Mutations in a minibinder designed against a Lawsonella Asp23/Gls24 protein

The target was an Asp23/Gls24 family envelope stress response protein from Lawsonella. The site comprised an exposed strand edge, a neighbouring helix and nearby loops.

Target sequence: MTTVPFTLTDDLAAQLAAAVSQVPGVDHLDGGRFGETSTYTPTGIVKGISYDADTRRIRVAIAVRWPHNLIKVAQAVRRALYRGVPVPIDVYINDLVVPAAESHT

Starting minibinder, 92 residues: ESAGAKLKPRIVRDDDGVQYVAISVTEDDNSFVIYINMSAPRSSKKDVEIGFYIGKDEDGKPMVFLLIRVREGDETRLYVFPISDDDFRERD

The two are predicted to dock like this:
Amino acid sequence: MTTVPFTLTDDLAAQLAAAVSQVPGVDHLDGGRFGETSTYTPTGIVKGISYDADTRRIRVAIAVRWPHNLIKVAQAVRRALYRGVPVPIDVYINDLVVPAAESHT
Amino acid sequence: ESAGAKLKPRIVRDDDGVQYVAISVTEDDNSFVIYINMSAPRSSKKDVEIGFYIGKDEDGKPMVFLLIRVREGDETRLYVFPISDDDFRERD
């Protein structure tokens, strides 16, 4: 009897997304220009979280807020998640958000 | 040379032709890859451009350079950040 294969459920995807959003330096989860890193469920879309069954890895896609260090933010994201899943996590940085000055005052 | 803190950046391309800087990281006997999308910038502001190139440090080892160009009116600022093992260590 083999163990049950890992499945990225709707609830788990939402929990991972919430945890990622709390990591300092993450501006938002960013599923890519075409939503290529998203989990599509009957109840909605969890952007920035997907599971690649061929490689058995979770992909987490984020936009990092300047001036946070891209590598340190990515490491913190992995650390926030890896104990909660039985598969490795790769982090994709799809954008770097630089705050814009407001045009008044 | 430290045994546990090497970064090995490389350029990879996915099936759609999107290029990434891929950085392999090993922590606590686990490995993962950080992919930085080189097709950026698609940020919400057109006055900010993000670029990357792979060069070499003083010892000839591969190093990733993150470049950020910010335009504010007639002024342009260019920020250059090397991404190396030293950026991940407890020093500076």
């Amino acid at each position: 009897m083999t163990t049950v294969p890992f499945t990225l459920t709707d609830d788990l995807a939402a929990q991972l997304a919430a945890a990622v959003s709390q990591v300092p330096g993450v501006d938002h989860l960013d599923g890519g220009r075409f939503g290529e890193t998203s989990t599509y469920t009957p109840t909605g879309i969890v952007k920035g979280i997907s599971y690649d069954a061929d490689t058995r890895r979770i992909r987490v896609a984020i936009a990092v807020r300047w001036p946070h260090n891209l590598i340190k933010v990515a490491q913190a994201v992995r650390r926030a998640l890896y104990r909660g899943v039985p598969v490795p996590i790769d982090v994709y940085i799809n954008d770097l958000v630089v705050p814009a000055a407001e045009s008044h005052t | 040379e430290s045994a546990g803190a090497k970064l090995k950046p490389r350029i990879v391309r996915d099936d759609d032709g999107v290029q990434y800087v891929a950085i392999s990281v090993t922590e606590d006997d686990n490995s993962f890859v950080i992919y930085i999308n080189m097709s950026a910038p698609r940020s919400s502001k057109k006055d900010v451009e993000i670029g990357f190139y792979i060069g070499k440090d003083e010892d000839g080892k591969p190093m990733v350079f993150l470049l950020i160009r910010v335009r504010e009116g007639d002024e342009t600022r260019l920020y250059v950040f090397p991404i190396s093992d030293d950026d991940f260590r407890e020093r500076d």

Initially, the binder's third strand paired through Val33, Tyr35 and Asn37 with the backbone of target Val91 and Ile93. Binder Phe32 and Ile34 faced the helix, while later strands covered target Trp66, Leu96 and Val98.

Structures and outcomes were computed rather than measured, with each effect reflecting a model's assessment of the interface. Every step mutated the best design so far, called the reference.

Step 1. Binder Leu66 to Asp left predicted affinity about the same, and the reference was retained. The leucine, on the fifth strand, had rested against target Leu70, whereas aspartate found no lasting partner. That hydrophobic contact appeared dispensable.

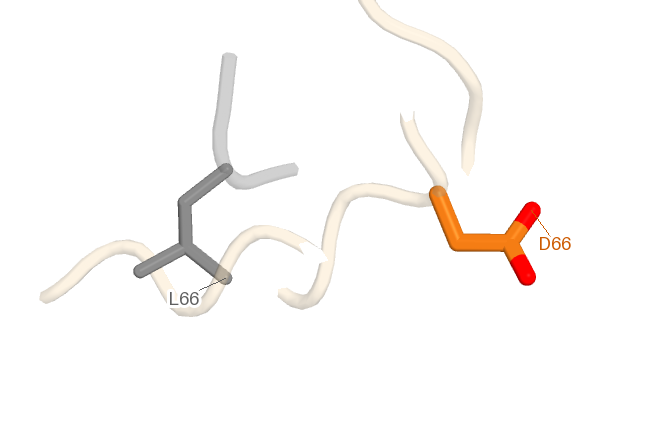
Leu66 to Asp, with the old binder overlaid on the new pose; close-ups show old side chains gray, new ones orange and target residues blue, though none is near enough here. Each close-up shows one of several predicted models, with close polar atoms joined by dashes; some don't hold up in repeat predictions, and the text doesn't count them.

Step 2. Binder Phe32 to Trp, Val33 to Phe, Ile34 to His and Phe88 to Leu were strongly disfavored by the calculation. Val33 had paired with the target strand, and the others had covered the helix, including target Ile71 and Gln75. The variant could not be placed reliably. Crowding or burial of a polar histidine may have contributed, but no mutation was isolated.

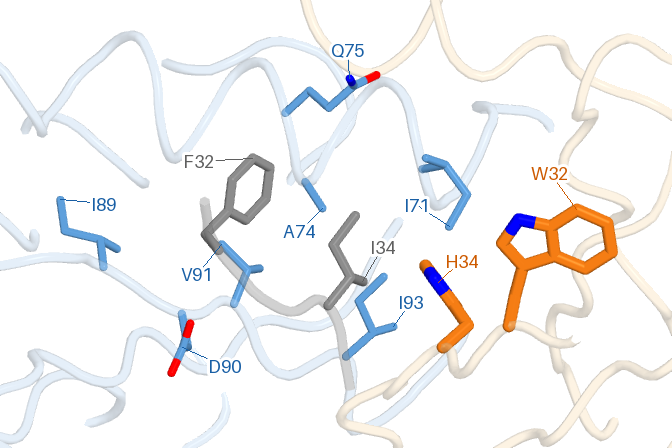
Ile34 to His and Phe32 to Trp, overlaid on the earlier pose near target Ile71, Ala74 and Gln75.

Step 3. Binder Phe32 to Tyr was predicted to improve binding and entered the reference. The ring stayed against target Arg78 but left Gln75, and binder Phe88 lost contact with target Ile71. A hydroxyl-bearing ring may suit these polar surroundings, although no new hydrogen bond explained the gain.

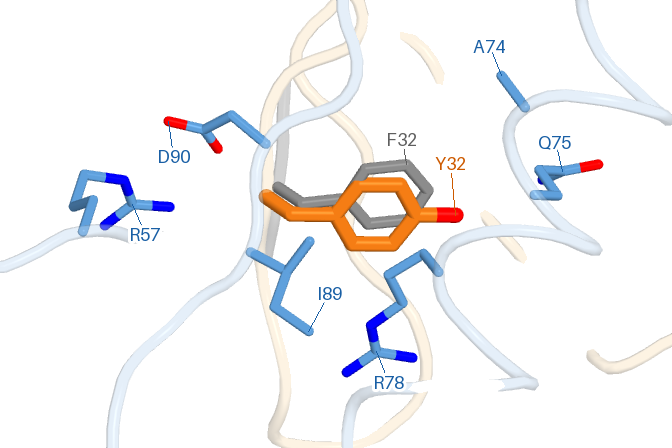
Phe32 to Tyr, with target Gln75, Arg78 and Ile89.

Step 4. With binder Arg42 to Lys and Ile83 to Tyr, both in loops, predicted affinity fell. Lysine kept the links that arginine then made to target Asp30 and Asp95, adding a hydrogen bond to the target Asn94 backbone. Tyrosine retained target Ile71 and bonded to Asn69. Binder Asn30 left target Arg78, but the largely expanded contacts did not explain the decline.

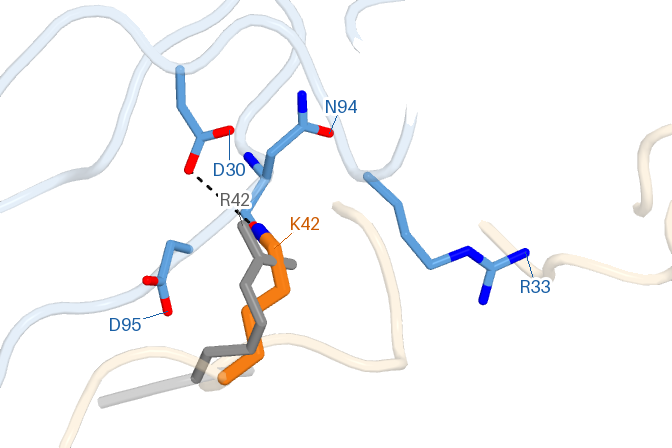
Arg42 to Lys, with target Asp30, Asn94 and Asp95.

Step 5. Binder Ser2 to Asn, Ser44 to Asp, Val70 to Ile and Phe81 to Ile ranked better, and all were carried forward. On the fifth strand, Ile70 kept valine's contact with target Trp66 and also reached Val98. The other new residues had no stable target partner, and position 81 gave up target Asn69. Fuller hydrophobic coverage by Ile70 was a plausible cause, though it was not tested alone.

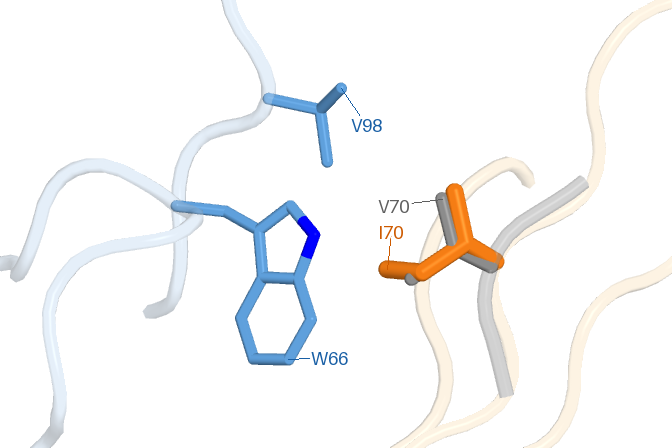
Val70 to Ile, with target Trp66 and Val98.

Step 6. Binder Asn2 to Tyr, Tyr32 to Thr, Val33 to Met and Ile34 to Pro sharply decreased predicted affinity. No dependable complex emerged. The replaced strand residues had contacted target Arg78, Val91 and Ala74, respectively. Proline lacks a backbone amide hydrogen and fits strands poorly, so it may have distorted the pairing segment, although the other mutations could also have mattered.

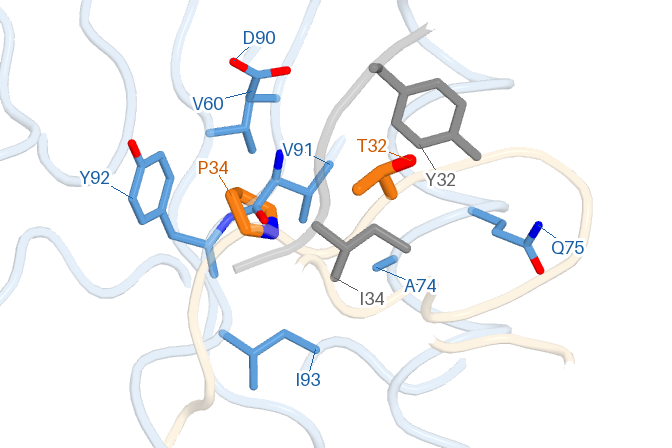
Tyr32 to Thr and Ile34 to Pro, overlaid on the earlier pose near target Ala74, Gln75 and Val91.

Step 7. Binder Val48 to Ile and Ile68 to Phe were predicted to impair binding. Position 48, on the fourth strand, still met target Leu96 and Val98. Phe68, on the fifth, added target Leu70 to its predecessor's partners, Trp66 and Leu96. The contacts gave no clear cause, though the extra bulk may have fitted less comfortably.

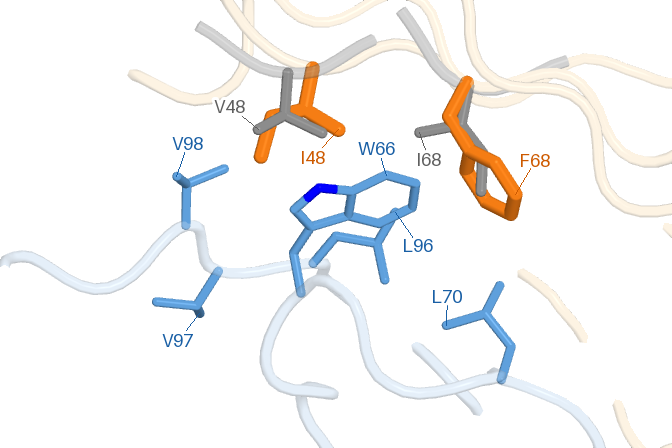
Ile68 to Phe and Val48 to Ile, with target Trp66, Leu70, Leu96 and Val98.

Step 8. Binder Asn2 to Ser, Asn30 to Glu, Tyr32 to Phe and Ile36 to Leu ranked far worse. Along the third strand, Glu30 formed a salt bridge with target Arg78, Phe32 regained target Gln75, and Leu36 settled against target Ile93, which isoleucine had only grazed. Binder Pro41 lost target Arg33. These mostly added contacts left the large decline unexplained.

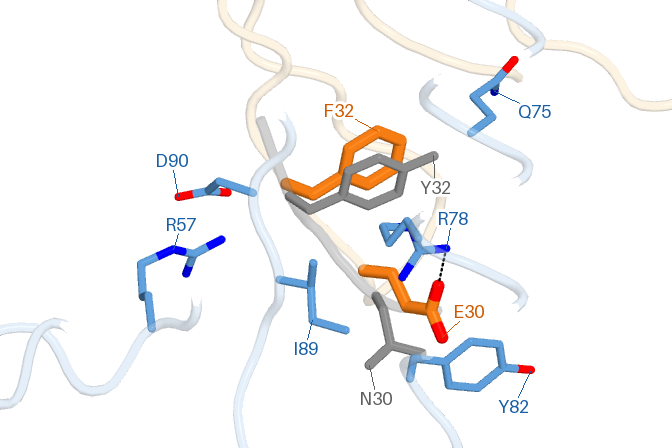
Tyr32 to Phe and Asn30 to Glu, with target Gln75, Arg78 and Tyr82.

Step 9. After binder Glu1 to Lys, Ile34 to Val, Ile36 to Ala and Arg42 to Gln, predicted affinity fell steeply. The binder's placement became uncertain. The isoleucines had faced target Ala74, Leu70 and Ile93, and Arg42 had formed a salt bridge with target Asp95. Smaller side chains may have underfilled the interface, and the lost charge could have added to the cost.

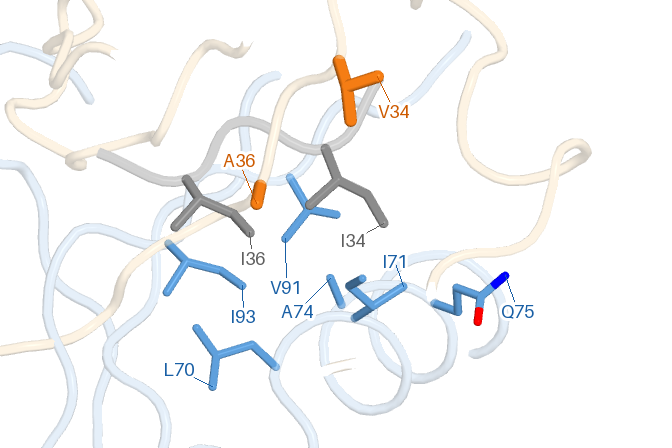
Ile34 to Val and Ile36 to Ala, overlaid on the earlier pose near target Leu70, Ala74 and Ile93.

Step 10. Binder Ile36 to Trp and Arg42 to Lys were heavily disfavored by the calculation. No trustworthy arrangement was obtained. Tryptophan may have been too large for isoleucine's place beside target Leu70 and Ile93. Its effect could not be separated from replacing the arginine that had bonded to target Asn94 and Asp95.

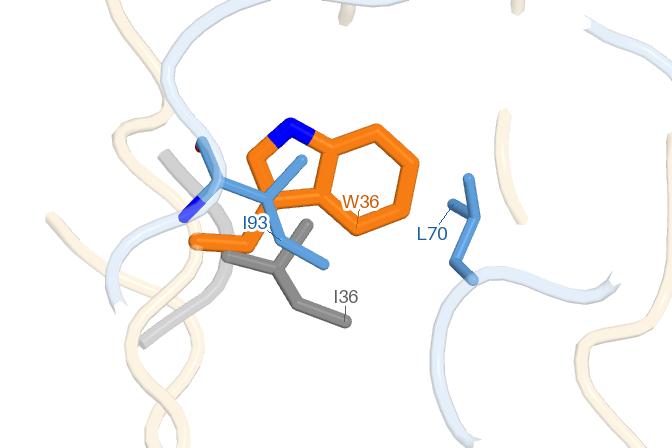
Ile36 to Trp, with target Leu70 and Ile93.

Step 11. Binder Asp28 to Gly ranked about level with the reference and was not adopted. Removing this loop side chain eliminated a salt bridge with target Arg78. The pair apparently contributed little, as is common where water competes for charged groups.

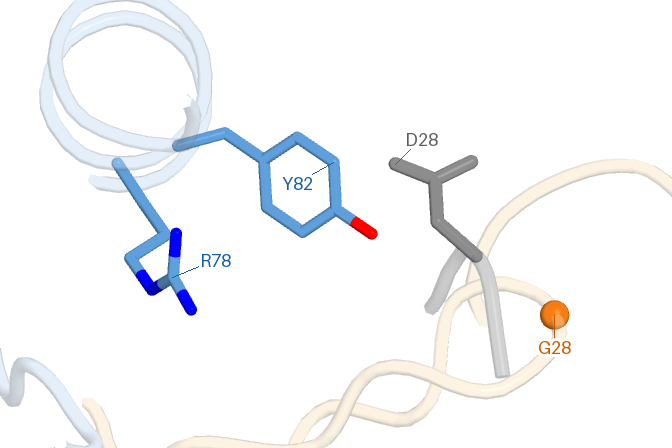
Asp28 to Gly, with target Arg78 and Tyr82.

Step 12. Binder Ala5 to Lys, Ile36 to Leu, Arg42 to Ser and Pro82 to Glu were predicted to impair binding greatly. Leu36 met target Ile93, while Ser42 had a backbone hydrogen bond to target Asp95 instead of the salt bridge. Lys5 and Glu82 had no steady partners. The binder shifted, and its Ile23, Val48 and Ile70 lost target Ile71, Leu96 and Trp66, respectively, suggesting poorer hydrophobic coverage.

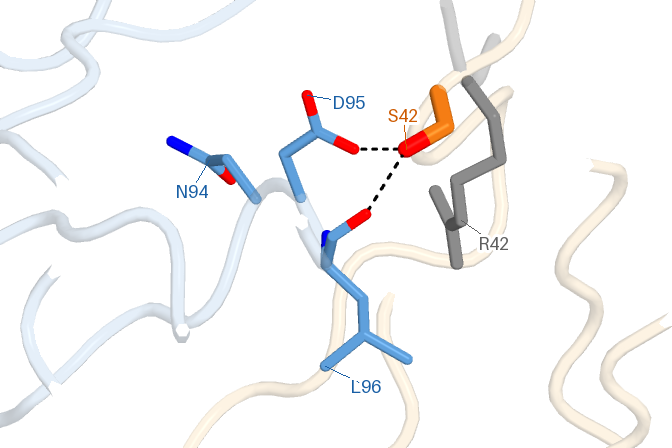
Arg42 to Ser, with target Asn94, Asp95 and Leu96.

Step 13. Binder Leu7 to Arg decreased predicted affinity. Leucine, on the first strand, had only brushed target Ile71 and Gln75, whereas arginine hydrogen-bonded to Gln75. Binder Pro41 also lost target Arg33. Placing a charge near a hydrophobic part of the helix may have cost more than the bond returned.

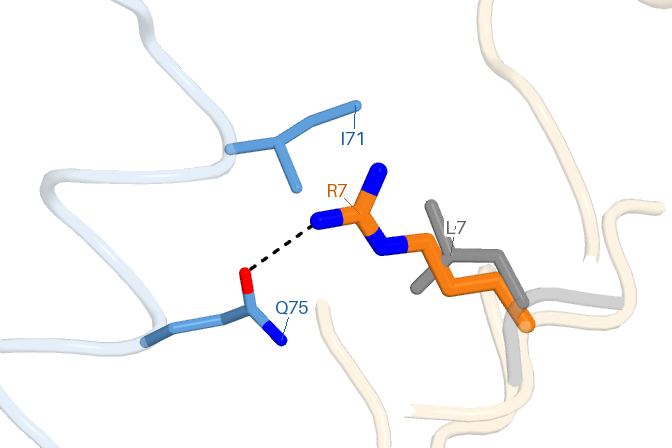
Leu7 to Arg, with target Ile71 and Gln75.

Step 14. Binder Glu27 to Trp, Tyr32 to His, Pro41 to Ser and Ser43 to Arg left predicted binding essentially unchanged, so the reference stood. His32 kept a ring against target Arg78 and hydrogen-bonded to it and to Gln75. Trp27 and Arg43 found no lasting partners, position 41 lost target Arg33, and the binder shifted. Gains and losses may have cancelled.

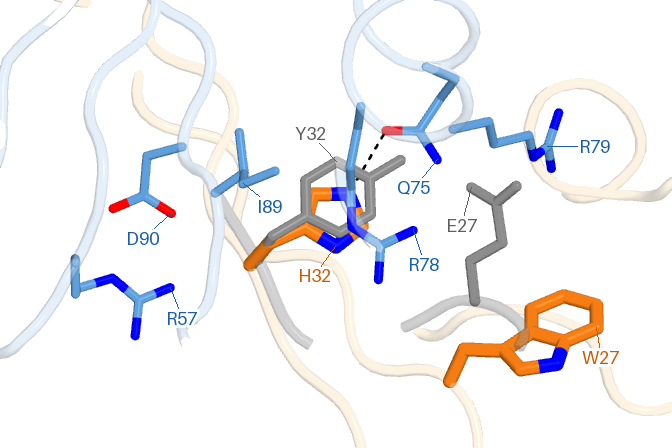
Tyr32 to His and Glu27 to Trp, with target Gln75, Arg78 and Arg79.

Step 15. Binder Tyr32 to Phe and Ile36 to Leu ranked far worse. As in step 8, the new side chains gained target Gln75 and Ile93, but here binder Ile23, Pro41 and Val48 lost target Ile71, Arg33 and Leu96, respectively. Reversing step 3 probably contributed, and leucine's different branching may have disturbed the surrounding fit.

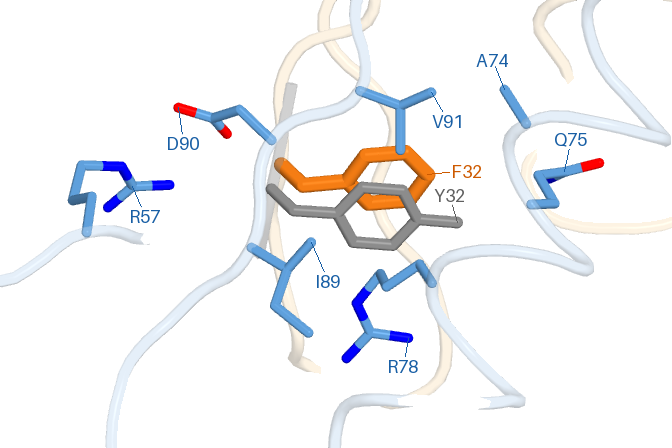
Tyr32 to Phe, with target Ala74, Gln75 and Arg78.

Step 16. With binder Asp28 to Met, Arg42 to Tyr, Glu72 to Met and Tyr79 to Leu, predicted affinity fell sharply. Positions 28 and 42 lost their salt bridges to target Arg78 and Asp95. Met72 had no stable partner, while Leu79 still met target Trp66. Since Asp28 had seemed dispensable, losing Arg42 or the ring at position 79 was a plausible but unisolated cause.

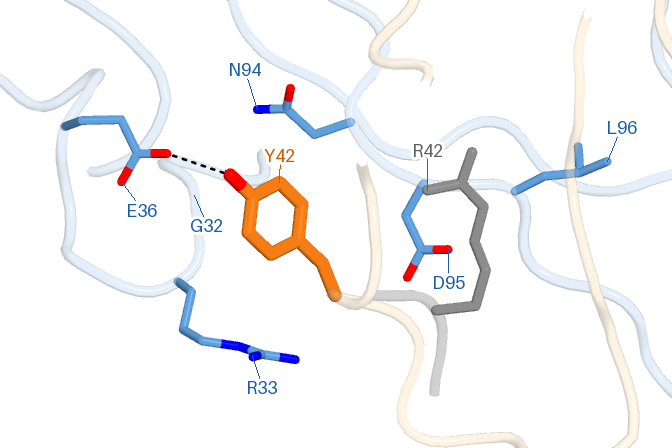
Arg42 to Tyr, with target Arg33, Asn94 and Asp95.

Step 17. Binder Ser31 to Glu and Asp47 to Val were favored by the calculation and were kept. Position 31 remained at the fringe of target Arg57 and Pro88. In the loop, Val47 lay against target Leu96, where aspartate had made no steady contact. Binder Ser43 and Asp44 gained hydrogen bonds to target Asp95 and the Val98 backbone, while binder Val48 released target Leu96 and Val98. The hydrophobic valine may have reseated the loop, although neither mutation was tested alone.

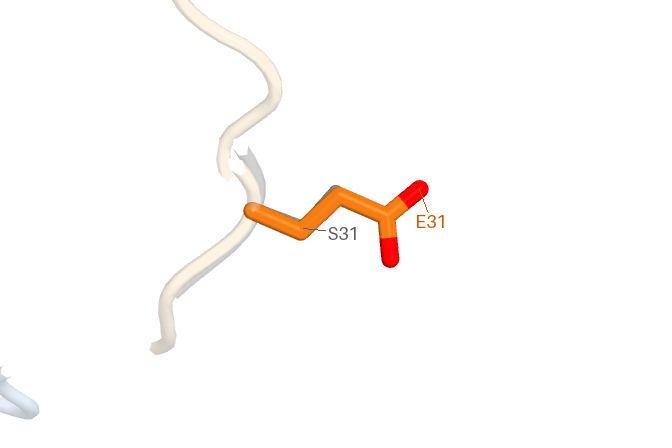
Ser31 to Glu, with no target residue near enough to be drawn.

The design from step 17 was the best overall, ranking far better than the start, with a confidently predicted interface. It carried Ser2 to Asn, Ser31 to Glu, Phe32 to Tyr, Ser44 to Asp, Asp47 to Val, Val70 to Ile and Phe81 to Ile.

Final sequence: ENAGAKLKPRIVRDDDGVQYVAISVTEDDNEYVIYINMSAPRSDKKVVEIGFYIGKDEDGKPMVFLLIRIREGDETRLYVIPISDDDFRERD

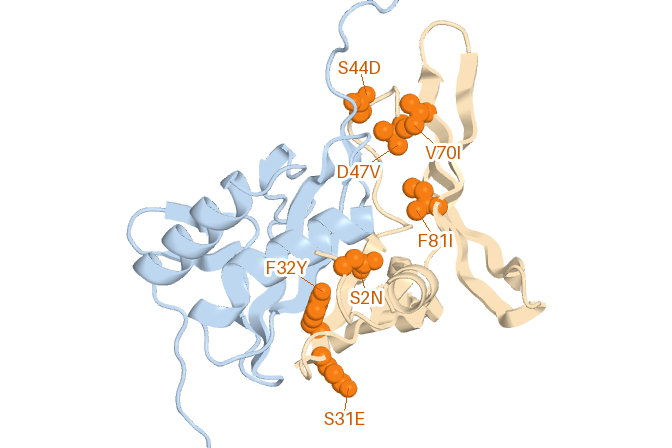
The final complex, with the target pale blue, the binder pale orange and side chains differing from the start as orange spheres.

Overall, the predictions favored a binder strand whose Val33, Tyr35 and Asn37 paired with target Val91 and Ile93, with isoleucines retained at binder positions 34 and 36. At binder position 32, against target Arg78, they preferred tyrosine to phenylalanine, the only gain traced to a single mutation. The favored design covered target Trp66, Leu96 and Val98 with aliphatic binder Val47, Ile50, Ile68 and Ile70 and aromatic Tyr79. Its polar loop residues Arg42, Ser43 and Asp44 hydrogen-bonded to target Asn94, Asp95 and Val98.

The predictions disfavored arginine at binder position 7 and every variant that replaced binder Ile34, Ile36 or Arg42, although those replacements always came with other mutations. Extra bulk or an additional salt bridge to target Arg78 was no reliable route to higher predicted affinity. The calculation instead favored an intact strand pairing with modest hydrophobic additions beside it.